Client: What surface does this nanobody cover on its target, a DUF4440 domain-containing protein from Bacteroidota?

Target: MDKIKITRENVVEAENKLFSAQLVSDVDILNQLLHDDLVALAPTGQILTKEMDLYAHKAKTMIIEDASTEIDNIEIMGDTALSIVTMTAKGKMMGTPIEGKFRYLRVWKRFDDTLKVIGASFMQLLD

Starting nanobody: EVQLVESGGGVVQPGGSLRLSCVASRIILSKIVIAWYRQTPGNQRDWLATIALDDRTKYADSVKGRFTVSRDNAKNTVYLQMNSLRPEDTALYYCRDLNNTYWGQGTLVTVSS

A model of the two together, with the target as the first chain:
């Protein structure tokens, strides 16, 4: 049985869906796109889990107001893909205004007919 | 090349209404996040409203309750319904695919008595 190969278009669609879910704090879609064992690195070095990300959205401690994204790169490696995405965003974290330009590295892996994020790191870019 | 074309701008009196349209070519609007912005001379573009893939919407405080963003996937069009217009709503209005950095020409709205 031939496996469905990851295409660039699959990764672009997954990234767009993730961005949309983040903008409106759609925890159901985030739950679908994030692997249960996801680990991510914050710019501070803090290790973030899926549960922490979902909670921040559910509790409205992370609110994205104005944002846009650009996919800088996609590298496909079998059933895994890396994406590099730059997001310009304004919002609030724990009620504190945040604004900045952020670059993400995300690792996507195919599970049957879906892509899930299994790892991520992000940093704030200096203007 | 993706193109989003704004239309529906014009001159309207205070308290009036306009509906702006954003028509896309070469892209399916139901697969991207769309937002409306406006710009007055000498200022940065201000975010107004966003419509997500699941049609959930968000609004800037300055337009909440007066502006409504919606999408008609059959027509590949996003709308901005603007009600209770004020002179300070005079601006060049843009729709934008938030999954990229393109800006179009915009459509001019003038609110003047």
């Amino acid at each position: 049985m031939d496996k469905i190969k990851i295409t660039r278009e699959n990764v672009v669609e997954a990234e767009n869906k993730l961005f949309s879910a983040q903008l409106v704090s759609d925890v159901d879609i985030l739950n679908q796109l994030l692997h249960d064992d996801l680990v991510a690195l914050a710019p501070t070095g803090q290790i973030l889990t899926k549960e922490m990300d979902l909670y921040a959205h559910k509790a409205k401690t992370m609110i994205i107001e104005d944002a846009s994204t650009e996919i800088d790169n996609i590298e496909i490696m079998g059933d895994t893909a890396l994406s590099i995405v730059t997001m310009t965003a304004k919002g609030k974290m724990m009620g504190t205004p945040i604004e900045g330009k952020f670059r993400y590295l995300r690792v996507w892996k195919r599970f049957d007919d879906t892509l899930k994020v299994i790892g991520a790191s992000f940093m704030q870019l200096l203007d | 090349e993706v193109q989003l074309v704004e239309s529906g701008g014009g001159v309207v009196q205070p308290g009036g209404s306009l509906r702006l349209s954003c028509v896309a070519s070469r892209i399916i609007l139901s697969k991207i996040v769309i937002a409306w912005y406006r710009q007055t001379p000498g200022n940065q573009r201000d975010w107004l409203a966003t419509i997500a893939l699941d049609d959930r919407t968000k609004y800037a405080d300055s337009v909440k309750g007066r502006f409504t963003v919606s999408r008609d996937n059959a027509k590949n069009t996003v709308y901005l319904q603007m009600n209770s217009l004020r002179p300070e709503d005079t601006a060049l209005y843009y729709c934008r695919d938030l999954n990229n950095t393109y800006w179009g020409q915009g459509t001019l709205v003038t609110v003047s008595s």

Consultant: It covers a helix, a nearby loop and a strand. Numbering each chain sequentially, without an antibody scheme, the target's helix presents hydrophobic Phe19, Leu23 and Val24, the loop carries Asp26, and the strand spans Ile63 to Glu70. The binder's Val33 and CDR2 meet the helix, its framework Tyr37 and Trp47 meet target Asp66, and CDR3 pairs with the strand's backbone. All structures here are computed, so every binding outcome is a prediction rather than a measurement.

Client: What does R96N in CDR3 do to binding?

Consultant: It is predicted to weaken binding greatly. Binder Arg96 only grazes target Ser68, yet this candidate has no reliable bound pose. That faint contact doesn't explain the loss.

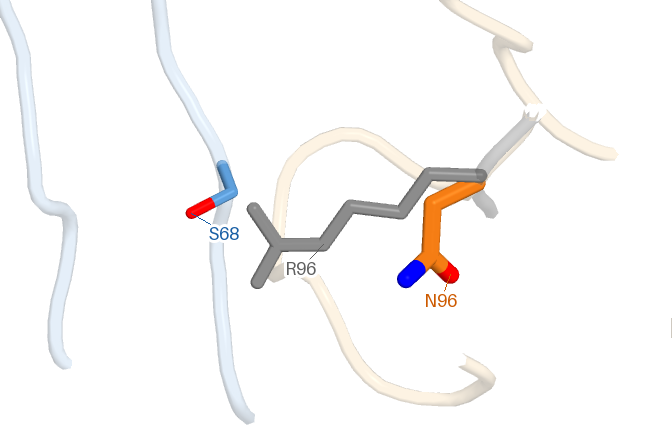
R96N overlaid on the earlier pose near Ser68, with the old side chain gray, the new orange and target residues blue. Only one of the repeated predictions is pictured each time, with dashes for its possible hydrogen bonds; the description keeps to bonds found in a majority of the models.

Client: What would you expect from N99Y?

Consultant: Probably much weaker binding. Binder Asn99 hydrogen-bonds to and rests against target Asn16. With tyrosine, no convincing complex emerges, perhaps because the ring is too bulky.

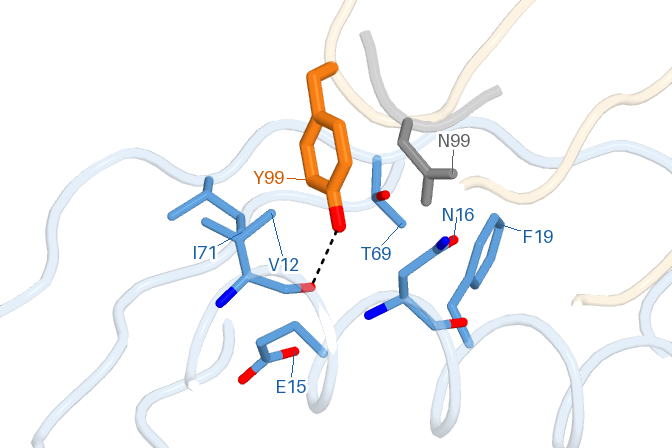
N99Y near target Asn16, Phe19 and Thr69.

Client: Does the L53F candidate bind more tightly than the current lead?

Consultant: No, predicted binding is far weaker. In CDR2, Leu53 lies against target Ser20 and hydrogen-bonds to it through its backbone. Phenylalanine leaves the placement uncertain, possibly by crowding that close approach.

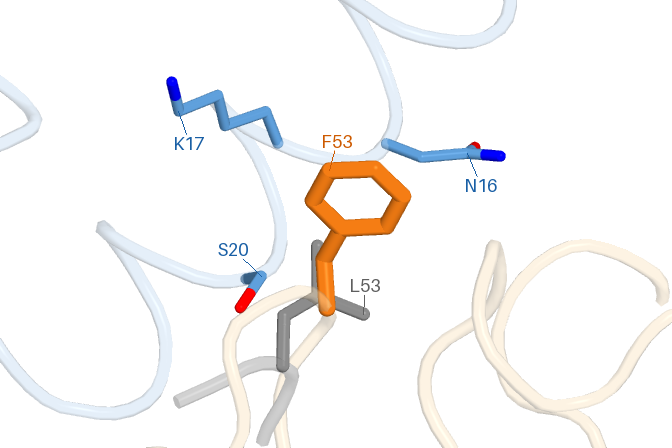
L53F near target Asn16, Lys17 and Ser20.

Client: Is the N100T candidate a poorer binder?

Consultant: Yes, it is modelled as poorer, without a dependable pose. Binder Asn100 pairs backbone to backbone with target Thr69, a geometry that beta-branched threonine may disfavor.

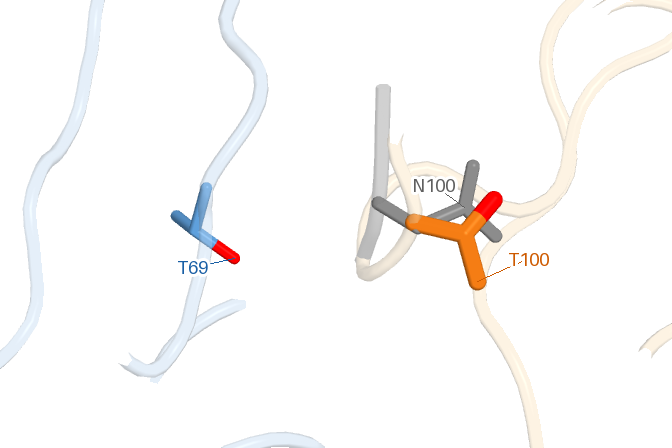
N100T beside target Thr69.

Client: Is binding preserved with K58Q, L98R and N99S together?

Consultant: No, predicted binding falls sharply. Binder Lys58 hydrogen-bonds to the backbone of target Leu23 and Ile64, binder Leu98 meets target Phe19 and Ser68, and binder Asn99 engages target Asn16. The replacements cannot be placed reliably. Arginine's charge may suit the hydrophobic surroundings poorly, but no mutation is isolated.

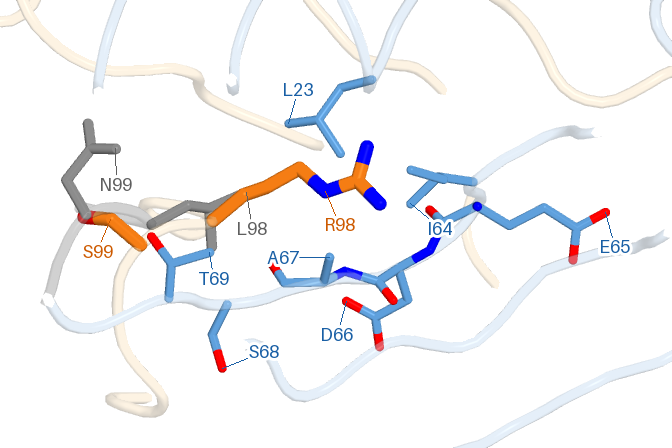
L98R and N99S near target Ala67, Ser68 and Thr69.

Client: Do I32L, D54I and K58Y together gain affinity?

Consultant: No, computed affinity drops greatly, and the pose is unresolved. Binder Ile32 has no steady contact, and binder Asp54 sits near the like-charged target Asp26. Removing that possible repulsion comes alongside losing the lysine's hydrogen-bonding amine, so the effects can't be separated.

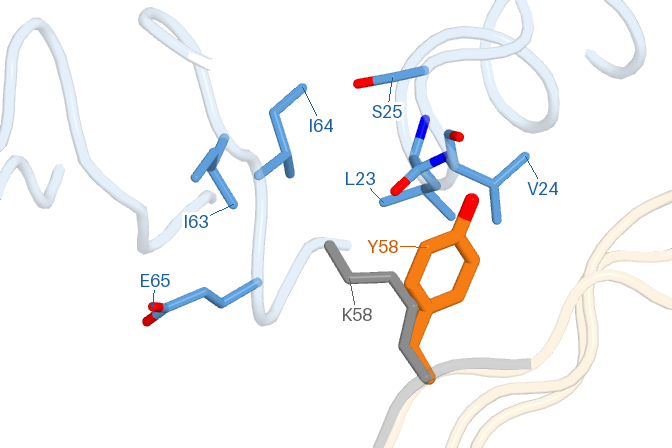
K58Y overlaid on the earlier pose near target Leu23, Val24 and Ile64.

Client: What does N99S alone do to binding?

Consultant: Nothing notable; predicted binding holds steady. Serine loses the hydrogen bond to target Asn16, merely brushing it, Thr69 and Glu70, so that bond appears dispensable. The starting design remains the current lead.

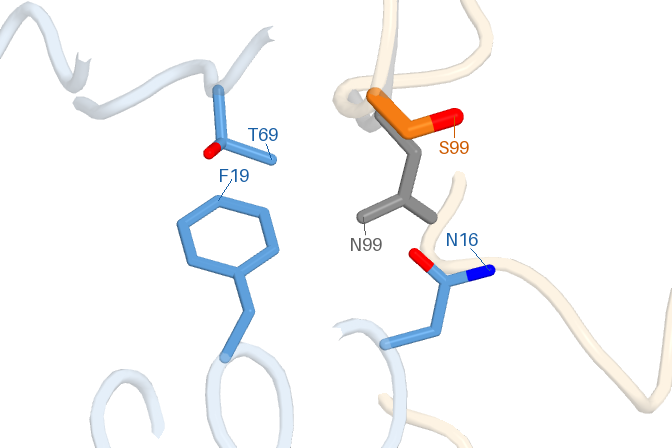
N99S near target Asn16, Phe19 and Thr69.

Client: How would you expect L98A to affect binding?

Consultant: Probably strengthen it. Alanine gives up packing against target Ser68 but keeps the Phe19 contact and the backbone bond with Thr69. A smaller side chain may let CDR3 settle more comfortably along the strand. This becomes the current lead.

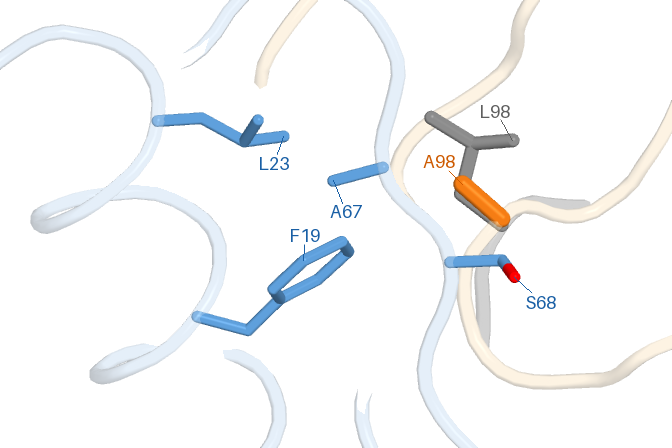
L98A near target Phe19, Ala67 and Ser68.

Client: Does adding A52N give tighter binding?

Consultant: No, modelled binding is much weaker. Ala52 in CDR2 lightly touches target Ser20 and Val24, while asparagine yields no trustworthy pose. Its polar amide may be costly to bury beside a hydrophobic patch.

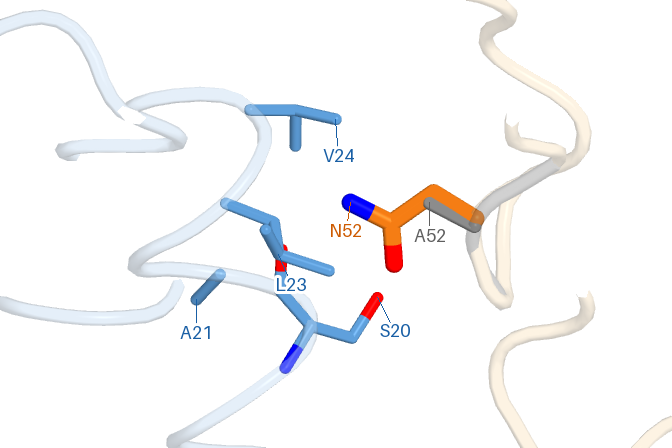
A52N overlaid on the earlier pose near target Ser20, Leu23 and Val24.

Client: Is the A52V candidate a poorer binder than the current lead?

Consultant: No, it is predicted to be better. Valine turns alanine's glancing contacts into packing against target Leu23 and Val24, suggesting that this space suits a little more nonpolar bulk. A52V carries forward.

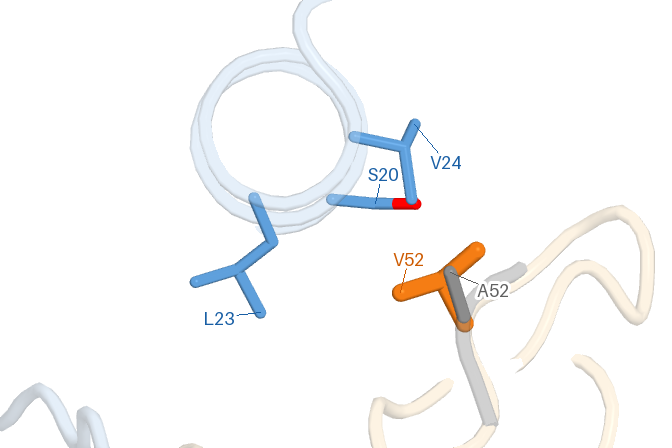
A52V near target Ser20, Leu23 and Val24.

Client: Is binding preserved with N99W?

Consultant: No, computed binding is greatly reduced. The amide that hydrogen-bonds to target Asn16 is gone, and no clear pose remains. Since serine is tolerated and tyrosine is not, aromatic bulk is the likelier problem.

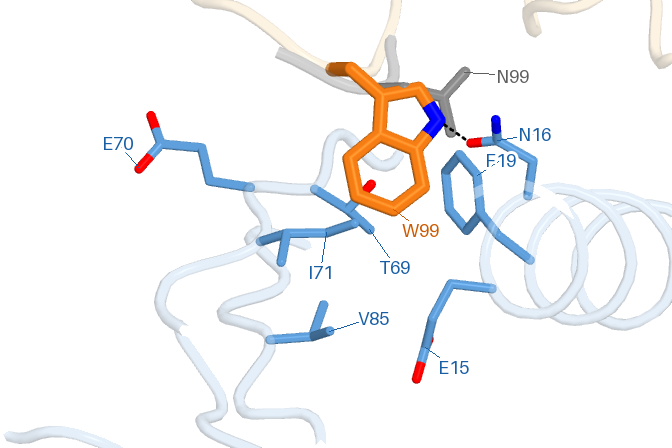
N99W near target Asn16, Phe19 and Ile71.

Client: Is K31R with T50L and K58I a gain-of-affinity combination?

Consultant: No, predicted affinity is about unchanged. Binder Arg31, like the lysine, only skims target Asn16. Binder Leu50 packs against target Leu23, which threonine hardly reaches, while position 58 trades its hydrogen bonds for packing against target Val24. Hydrophobic gains may offset polar losses. None is kept.

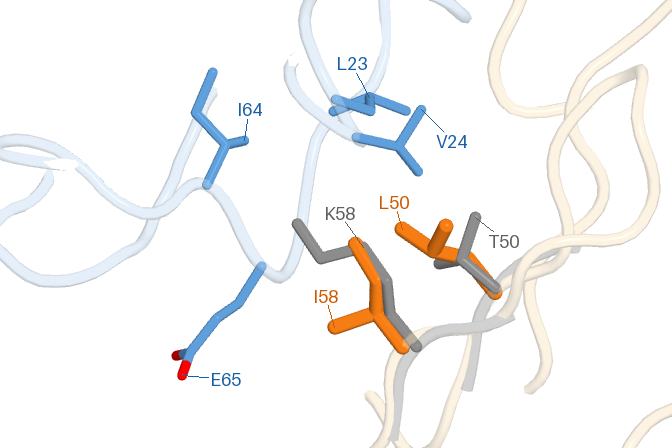
K58I and T50L near target Leu23, Val24, Ile64 and Glu65.

Client: What does T101S do to binding?

Consultant: It strengthens predicted binding and is kept. This CDR3 position shifts its light contact from target Glu70 to Ser68 and Thr69. Elsewhere, binder Arg96 gains a hydrogen bond to target Ser68, and binder Ala98 and Asn99 pack against target Ser68 and Asn16, respectively. Dropping a methyl group may help the whole loop seat.

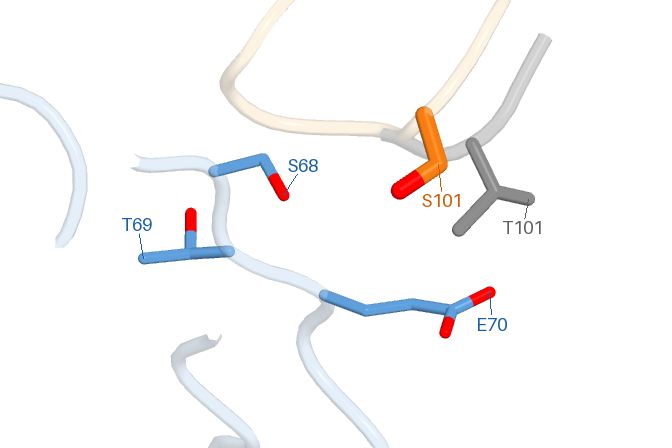
T101S near target Ser68, Thr69 and Glu70.

Client: What would you expect R56V to do, if anything?

Consultant: Probably nothing. Binder Arg56 packs against target Val24 and Asp26 and forms a salt bridge with the latter. Valine keeps only the Val24 contact, so the bridge may contribute little overall. The current lead retains arginine.

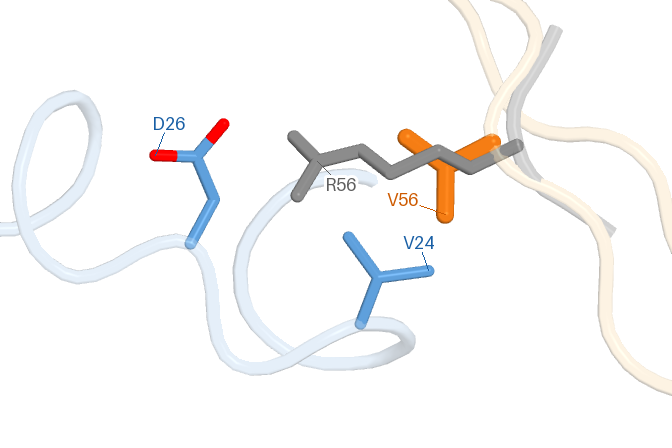
R56V near target Val24 and Asp26.

Client: Does a candidate with L53W, R96Y and S101H bind more tightly?

Consultant: No, expected binding is far weaker, with no credible pose. Rings replace binder Leu53 against target Ser20, binder Arg96 with its bond to target Ser68, and the binder's small Ser101. Crowding would fit the L53F result, but any of the three could contribute.

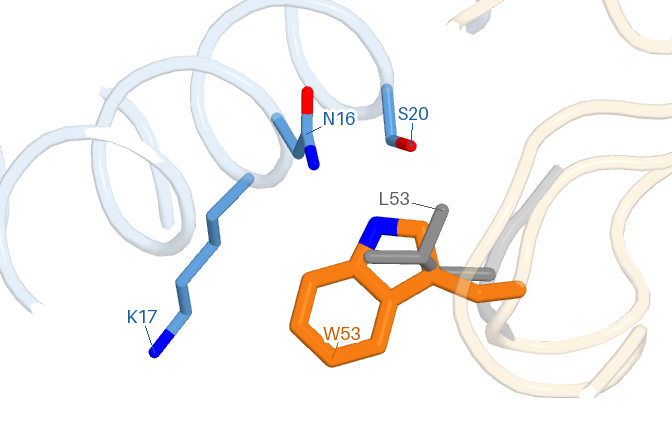
L53W near target Asn16, Lys17 and Ser20.

Client: Does N99S make the current lead a poorer binder?

Consultant: No, here it makes a better predicted binder, and it stays. Serine keeps a backbone bond to target Thr69 but gives up the Asn16 and Phe19 contacts, and binder Ala98 also loses its packing there on Phe19. Meanwhile, binder Ser101 gains backbone and side-chain hydrogen bonds to target Thr69's backbone, and binder Leu53 reaches target Lys17. The mutation is neutral in the starting design, so its benefit seems to depend on the intervening changes.

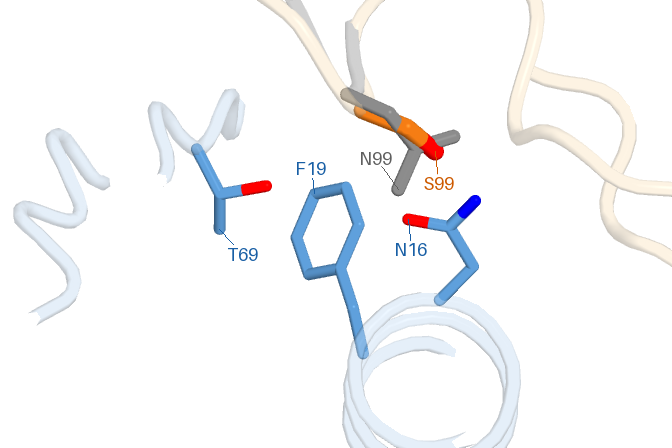
N99S beside target Asn16, Phe19 and Thr69.

Client: Do D55G, R96K and S101N together gain affinity?

Consultant: Yes, computed affinity improves, and all three carry forward. Binder position 55 has no steady contact either way, Lys96 preserves the hydrogen bond to target Ser68, and binder Asn101 keeps the backbone pairing with target Thr69 while losing serine's side-chain bond. These contacts neither explain the gain nor single out a mutation.

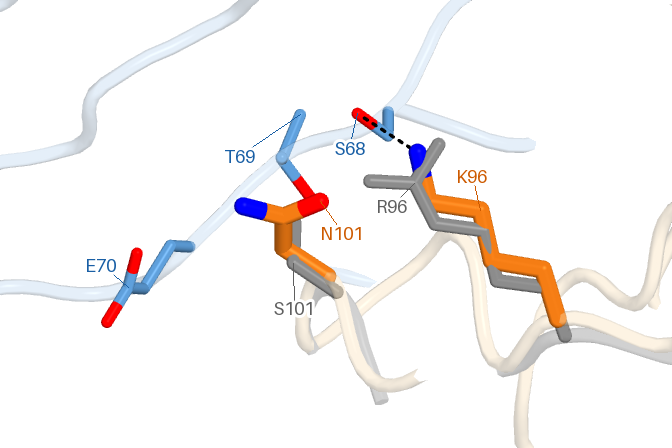
S101N and R96K near target Ser68, Thr69 and Glu70.

Client: Is A98L a gain-of-affinity mutation?

Consultant: No, it reduces predicted affinity, so alanine stays. Leucine keeps the contacts with target Phe19, Ser68 and Thr69 and adds Ala67, while binder Asn101 gains a hydrogen bond to target Ser68. The extra contacts may come at the price of strain, consistent with the earlier preference for alanine.

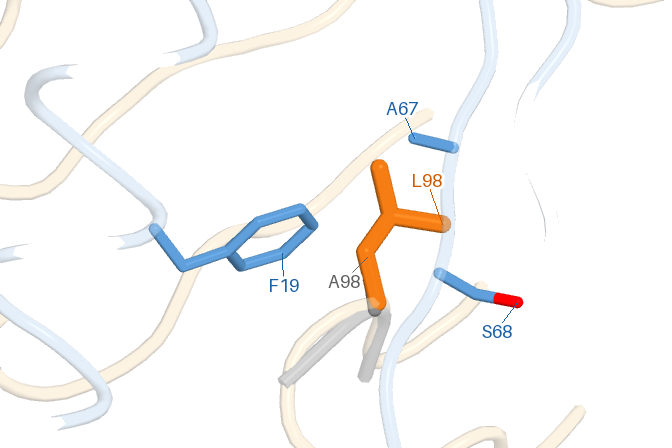
A98L near target Phe19, Ala67 and Ser68.

Client: Which design is best overall?

Consultant: The one carrying A52V, D55G, R96K, L98A, N99S and T101N relative to the start. It is predicted to bind far better, with a confidently modelled interface.

Final sequence: EVQLVESGGGVVQPGGSLRLSCVASRIILSKIVIAWYRQTPGNQRDWLATIVLDGRTKYADSVKGRFTVSRDNAKNTVYLQMNSLRPEDTALYYCKDASNNYWGQGTLVTVSS

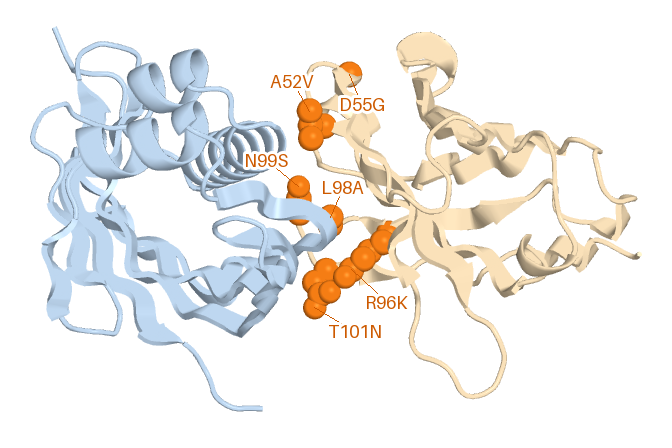
The final complex, with the target pale blue, the binder pale orange and side chains that differ from the start as orange spheres.

Client: What does this target want from a binder?

Consultant: Along the strand, the predictions favor a CDR3 whose backbone, from positions 98 to 101, hydrogen-bonds with target Thr69. That goes with small side chains, alanine at 98 and, in the right context, serine at 99, plus asparagine at 100 and serine or asparagine at 101. A long, basic residue at binder position 96 reaches target Ser68.

On the helix, they favor moderately sized aliphatic residues: binder Val52 against target Leu23 and Val24, and binder Leu53 against target Lys17 and Ser20. The binder's Val33, Tyr37 and Trp47 also carry the interface, though no candidate tests them. Its Arg56 salt bridge looks replaceable, as do its Lys58 hydrogen bonds when other packing accompanies the change.

The predictions argue against aromatic rings at binder positions 53 and 99, asparagine at 52 or 96, threonine at 100, and leucine at 98, even where it adds contacts.